User: A leucine on one helix of this target, a DUF1902 domain-containing protein from Corynebacterium, is ringed by nanobody side chains.

Target: MNRFTATVEYSSGWWVGQLEEDAGVIVQARSVEQLRNEFREALRLFPELTAHPATAHIEITVVGEAGGAGSTS

Starting nanobody: EVQLVESGGGLVQPGGSLTLSCAASGFTFSDYVMAWYRQAPGKKRELVAGILIDGDLLYMDSVKGRFTISRDNAKNSVYLQMNSLRAEDTAVYYCAARNRAESGKLYWGQGTLVTVSS

Predicted structure:
């Protein structure tokens, strides 16, 4: 019970992600790795989801607007 | 039964400050995680700050150092002090509550609009 799946997308300079296991876990960050850290922080608010939020494994699934815009010159 | 009513939103200049309030009823305040979320136009709702059941405070990186969450158990209220406001803070702000025993369920308020504009 320490593995979660996040649906993420990139928009306007931010990665935004939401856990599939709980719609209330929604965070944003400047990079995917930072996004994982923000998820782990947010999981502290939801102790019923995990007793070990700091070590939670977050599987990332990028959707839709997987941010090619940020790579244009 | 469970009710959350936000207030305090409005128009504020960049660099300004605003205090949001969330009045809660229908539950024992100390049994719930309390949080503020926000939803900017065209974007998904996102977590901003929270108070854990043990009283620990949590802030997302986008607001650390600028926002302060607090609660007053006697008034069954949660507050969000917002300082150094920026245009990107413009959003509808929602108070939310979650009981450990009701896994997966969030109670939401109706929201209060904060507009940060010159």
């Amino acid at each position: 019970m320490n593995r979660f799946t996040a649906t993420v997308e990139y928009s306007s300079g931010w990665w935004v992600g939401q856990l599939e296991e709980d719609a209330g876990v929604i965070v944003q960050a400047r990079s995917v790795e930072q996004l994982r850290n923000e998820f782990r922080e947010a999981l502290r608010l939801f102790p019923e989801l995990t007793a070990h939020p700091a070590t939670a494994h977050i599987e990332i699934t990028v959707v839709g607007e997987a941010g090619g815009a940020g790579s244009t010159s | 039964e469970v009710q959350l009513v936000e207030s305090g939103g409005g128009l504020v200049q960049p660099g300004g400050s605003l205090t949001l309030s969330c009045a809660a009823s229908g539950f024992t305040f100390s049994d719930y995680v309390m949080a503020w979320y926000r939803q900017a136009p065209g974007k998904k709702r996102e977590l901003v700050a929270g108070i854990l059941i043990d009283g620990d405070l949590l802030y997302m990186d986008s607001v650390k150092g600028r926002f302060t969450i607090s609660r007053d158990n006697a008034k069954n209220s949660v507050y969000l002090q917002m300082n150094s406001l920026r245009a990107e803070d413009t959003a509808v702000y929602y108070c939310a509550a979650r009981n450990r025993a009701e896994s997966g369920k969030l109670y939401w308020g109706q929201g209060t609009l904060v507009t940060v504009s010159s």

How do they meet, numbering each chain sequentially rather than by an antibody scheme?

Advisor: That is target Leu45, contacted by binder Val33, Leu47, Leu52 and Leu58. Nearby, binder Arg98 forms salt bridges with target Asp22 and Glu48. All structures and substitution effects here are computed predictions, not measurements.

User: Categorise binder Leu52 to Ala: affinity-enhancing, affinity-reducing or affinity-neutral.

Advisor: Affinity-enhancing, as predicted, so it becomes the baseline for the next trial. This CDR2 leucine rests against target Arg44 and Leu45, which alanine hardly reaches. Meanwhile, binder Gly104 gains a backbone hydrogen bond to target Asp22, which may offset the lost packing.

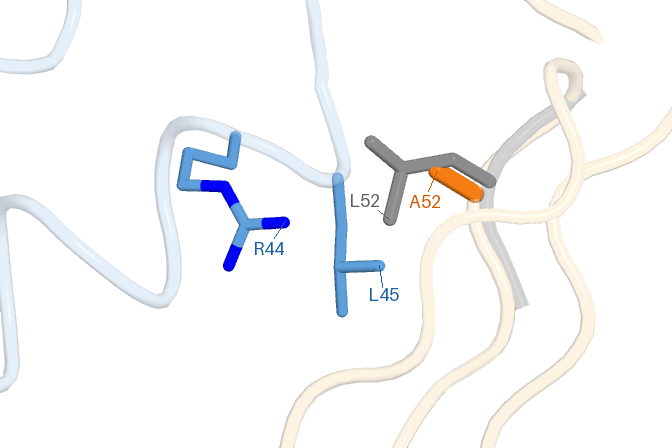
Leu52 to Ala beside target Arg44 and Leu45, with the old side chain gray, the new orange and target residues blue. Dashes in these pictures mark polar contacts in a single prediction; the description keeps to bonds found in a majority of the models.

User: Is binding preserved with Ala52 to Gly, Leu58 to Arg and Leu106 to Gly?

Advisor: No, predicted binding falls sharply, and no reliable pose emerges. In the baseline, binder Leu58 lies against target Glu41, Arg44 and Leu45, and binder Leu106 against target Gly24. Arginine might repel target Arg44, while the glycines remove side chains.

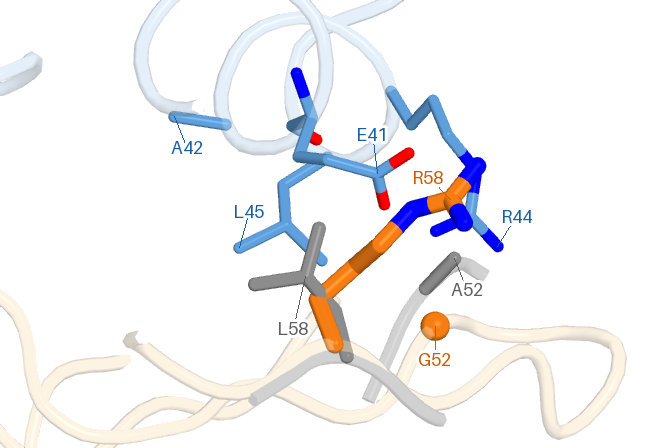
Leu58 to Arg and Ala52 to Gly, overlaid on the earlier pose near target Arg44 and Leu45.

User: Do Ala52 to Ile, Leu58 to Gln and Arg98 to Asn strengthen the hold?

Advisor: No, modelled binding gets much weaker, leaving the placement uncertain. Asparagine cannot reproduce binder Arg98's salt bridges, and glutamine puts a polar group beside target Leu45. Either could contribute.

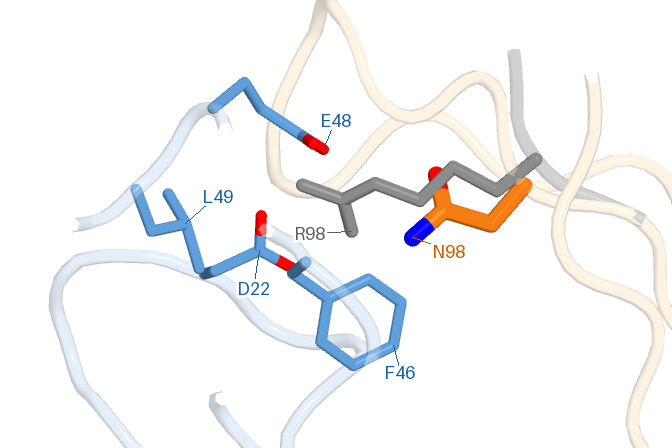
Arg98 to Asn, overlaid on the earlier pose near target Asp22, Phe46 and Glu48.

User: Is the variant with Leu58 to Val, Arg100 to Pro and Ser103 to Pro worse at binding?

Advisor: No, it is predicted to be better, and all three enter the baseline. Valine keeps leucine's contacts on the target helix. In CDR3, where the old residues only graze the target, both prolines meet target Glu48, and Pro100 also meets target Pro47. They may stiffen the loop, though no substitution's share is isolated.

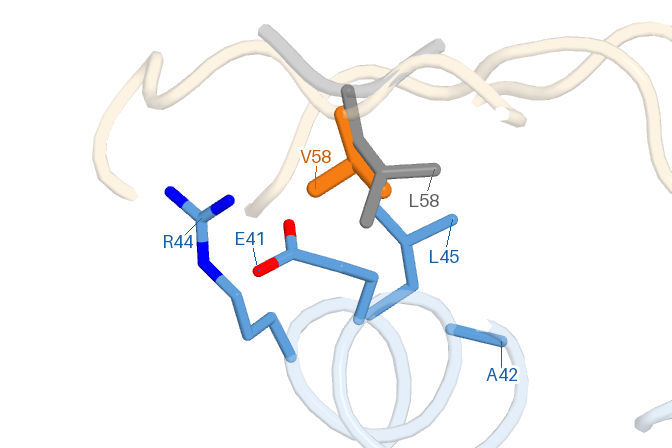
Leu58 to Val beside target Glu41, Arg44 and Leu45.

User: How would you categorise Leu57 to Ile, Arg98 to Ser and Gly104 to Ser?

Advisor: Strongly affinity-reducing in the prediction. Binder position 98 loses both salt bridges and most of its contact with target Phe46, plausibly the main cost. Binder Pro100 also leaves target Pro47, binder Ser104 has no steady partner, and position 57 stays peripheral.

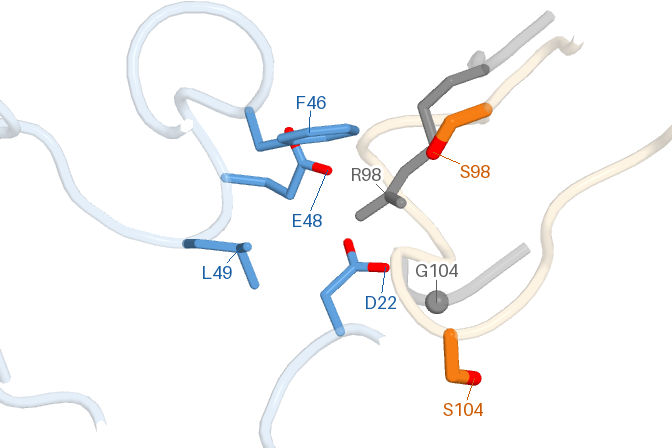
Arg98 to Ser and Gly104 to Ser near target Asp22, Phe46 and Glu48.

User: Does binding survive Ala52 to Leu?

Advisor: Yes, predicted binding is essentially preserved, and the baseline keeps alanine. Leucine restores packing against target Arg44 and Leu45, which also gain hydrogen bonds from binder Leu57 and Arg98, respectively. However, the salt bridge to target Asp22 disappears, perhaps cancelling those gains.

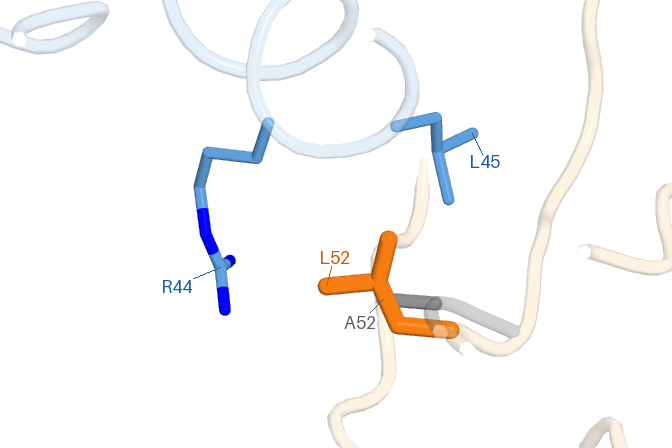
Ala52 to Leu beside target Arg44 and Leu45.

User: Does combining Ile51 to Val, Ala52 to Leu and Leu106 to Gln strengthen binding?

Advisor: Yes, computed binding strengthens, making this the baseline. Binder Leu52 settles against target Leu45, whose backbone accepts a hydrogen bond from binder Arg98. The salt bridge to target Asp22 and binder Val58's contact with target Glu41 are lost. Binder positions 51 and 106 remain marginal, so contacts don't explain why this outperforms leucine alone.

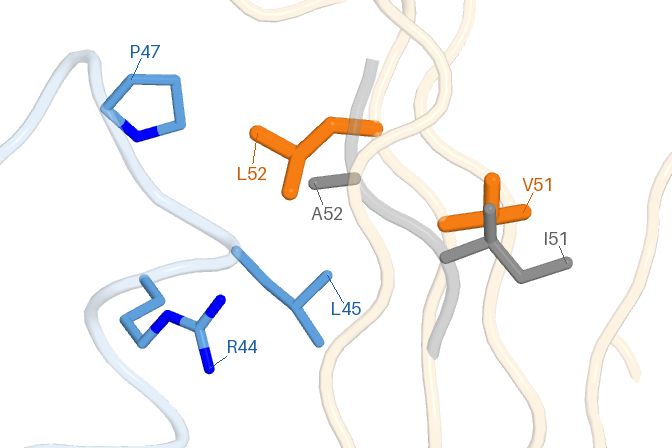
Ala52 to Leu and Ile51 to Val near target Arg44, Leu45 and Pro47.

User: Is binding worse with Gly50 to Asn, Val51 to Leu and Leu57 to Gly?

Advisor: Yes, it is predicted to be far worse, with no dependable pose. The original CDR2 residues only brush target Leu45 or Arg44. Binder Gly50 may occupy a spot too tight for a side chain.

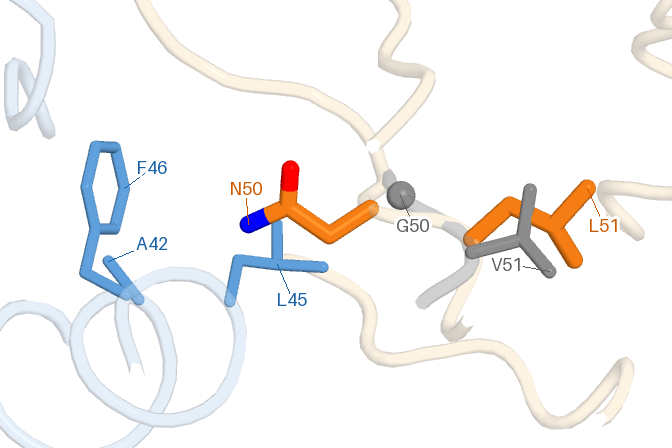
Gly50 to Asn and Val51 to Leu, overlaid on the earlier pose near target Leu45.

User: Categorise Gly50 to Trp, Arg98 to Phe and Pro100 to Lys.

Advisor: Heavily affinity-reducing, as modelled, and the arrangement is unresolved. Phenylalanine can supply neither arginine's salt bridge to target Glu48 nor its hydrogen bond to target Leu45, and tryptophan could crowd that leucine.

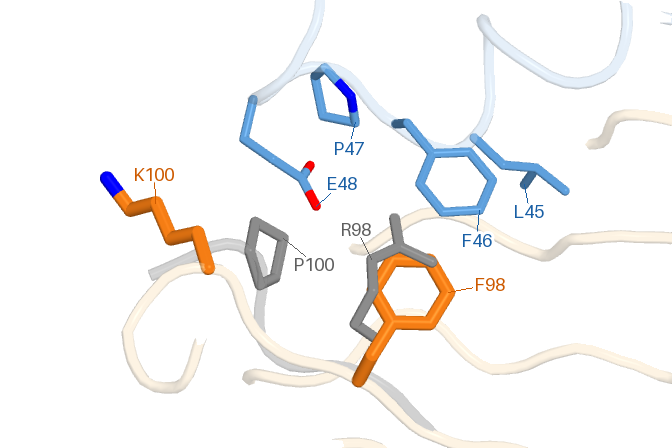
Arg98 to Phe and Pro100 to Lys, overlaid on the earlier pose near target Phe46 and Glu48.

User: Is binding retained with Gly50 to Leu, Val58 to Ile and Gln106 to His?

Advisor: No, expected binding drops steeply, without a trustworthy pose. Binder positions 50 and 58 both gain bulk beside target Leu45, suggesting crowding. The replaced glutamine only skims target Gly24.

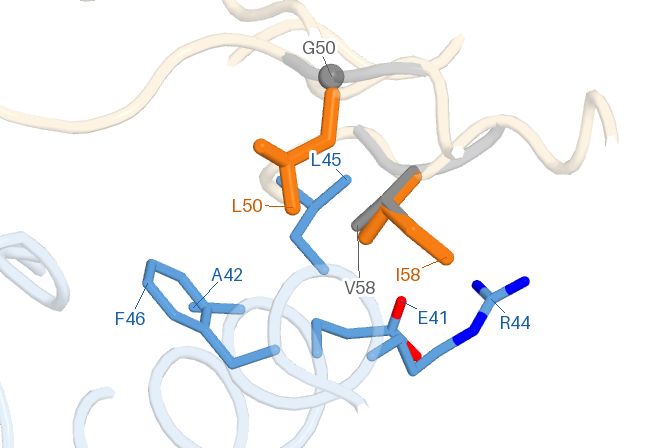
Val58 to Ile and Gly50 to Leu, overlaid on the earlier pose near target Arg44 and Leu45.

User: Do Val58 to His, Pro100 to Asn and Gln106 to Glu tighten the hold?

Advisor: No, the predicted hold is much weaker. Histidine still contacts target Arg44 and Leu45, and asparagine target Glu48. The new glutamate, however, sits near target Asp22, so repulsion may contribute.

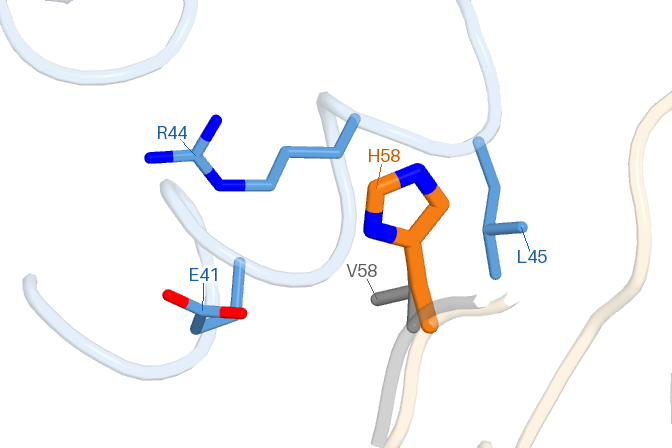
Val58 to His beside target Glu41, Arg44 and Leu45.

User: Is a trial of Gly50 to Leu, Leu57 to Met and Gly104 to Thr worse than the baseline?

Advisor: Yes, far worse by prediction, with no settled placement. The two glycines lightly touch target Leu45 and Asp22, respectively. Replacing them may cost space or backbone freedom.

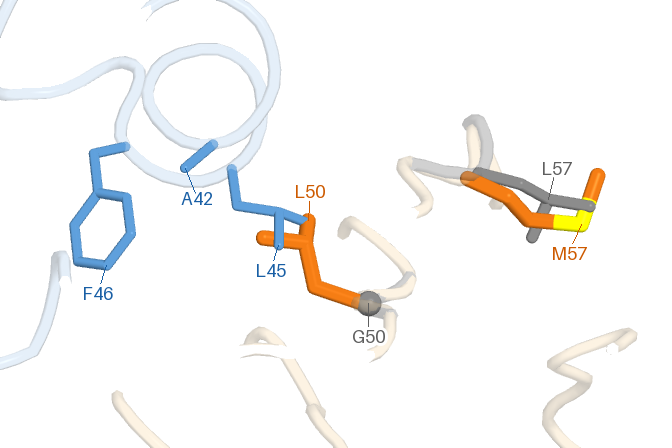
Gly50 to Leu and Leu57 to Met, overlaid on the earlier pose near target Ala42 and Leu45.

User: Which category fits Gly50 to Ala, Leu57 to Ile and Val58 to Ile?

Advisor: Predicted to be severely affinity-reducing, with no clear docking. These substitutions are chemically modest, which suggests little spare room around target Leu45, although binder position 50 does not change alone.

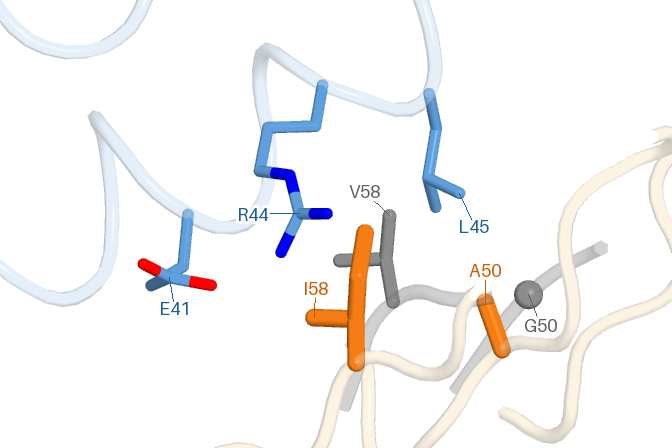
Val58 to Ile and Gly50 to Ala near target Glu41, Arg44 and Leu45.

User: Is binding preserved with Val58 to Glu?

Advisor: No, computed binding is reduced. Glutamate keeps valine's packing against target Arg44 and Leu45 but brings negative charge close to target Glu41, the likely penalty.

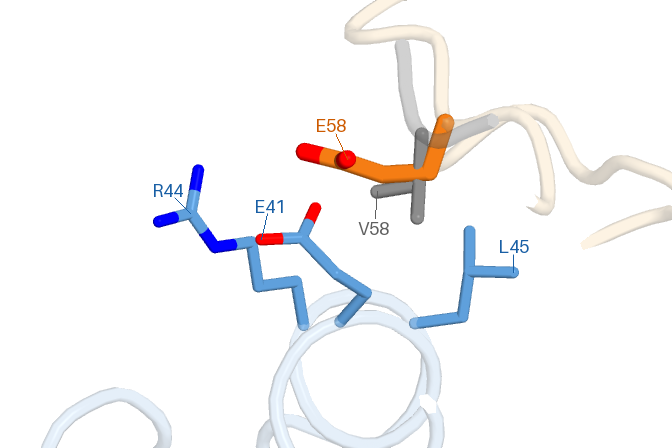
Val58 to Glu beside target Glu41, Arg44 and Leu45.

User: Do Gly50 to Lys, Val58 to Asp and Pro100 to Leu strengthen binding?

Advisor: No, modelled binding weakens greatly, and the new contacts are uncertain. Lysine could crowd target Leu45, aspartate could repel target Glu41, and the proline resting on target Glu48 is gone.

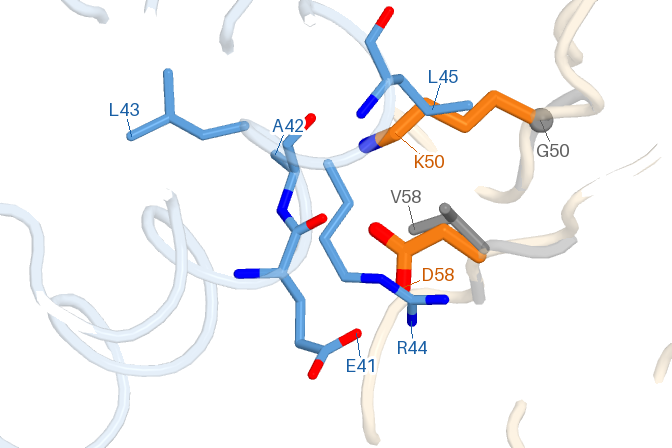
Val58 to Asp and Gly50 to Lys, overlaid on the earlier pose near target Glu41 and Leu45.

User: Is binding worse with Val33 to Trp, Leu57 to Val and Val58 to Lys?

Advisor: Yes, it is expected to be much worse, with no credible pose. Binder Val33, in CDR1, and Val58 both sit against target Leu45. Tryptophan may be too large there, and lysine may repel target Arg44.

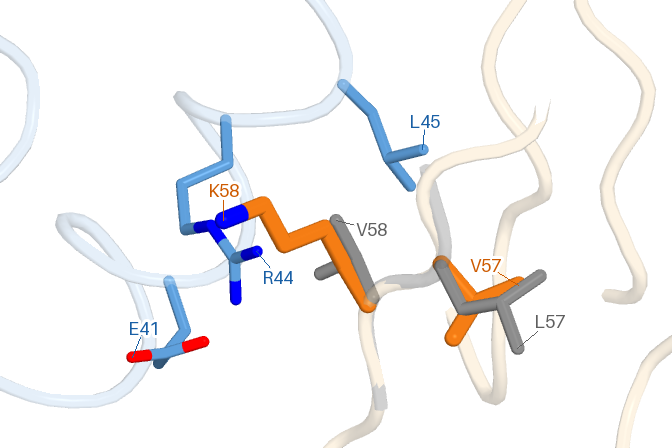
Val58 to Lys and Leu57 to Val, overlaid on the earlier pose near target Arg44 and Leu45.

User: Which design is best overall?

Advisor: The baseline carrying Ile51 to Val, Leu58 to Val, Arg100 to Pro, Ser103 to Pro and Leu106 to Gln, with leucine back at position 52. Its predicted binding is far better than the start's, and its interface is modelled with moderate confidence.

Sequence: EVQLVESGGGLVQPGGSLTLSCAASGFTFSDYVMAWYRQAPGKKRELVAGVLIDGDLVYMDSVKGRFTISRDNAKNSVYLQMNSLRAEDTAVYYCAARNPAEPGKQYWGQGTLVTVSS

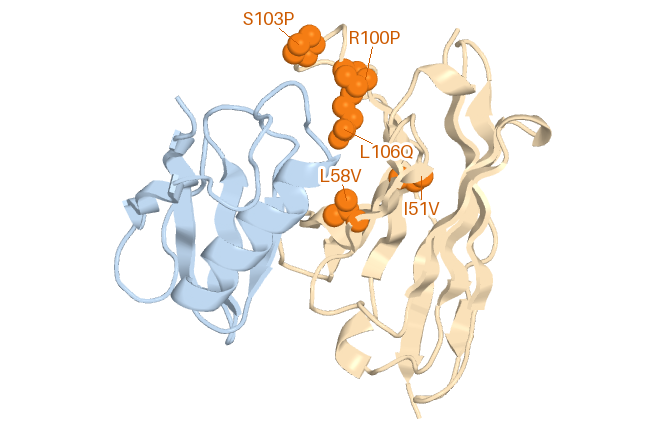
The whole complex, target pale blue and binder pale orange, with side chains differing from the start as orange spheres.

User: What does this target want from a binder?

Advisor: The predictions favor aliphatic side chains around target Leu45, from binder Val33, Leu47, Val58 and Leu52, though alanine also serves at 52. In CDR3, they favor Arg98 reaching target Phe46 and Glu48, with Pro100 and Pro103 alongside. The binder's framework, never varied here, adds hydrogen bonds from Tyr37, Glu46 and Leu47 to target Gly24, Gln28 and Ile26, respectively.

They disfavor glutamate at binder position 58. On the evidence of combined substitutions only, they also argue against other polar residues there, any side chain at 50, losing Arg98, great bulk at 33, and an acid at 106 near target Asp22.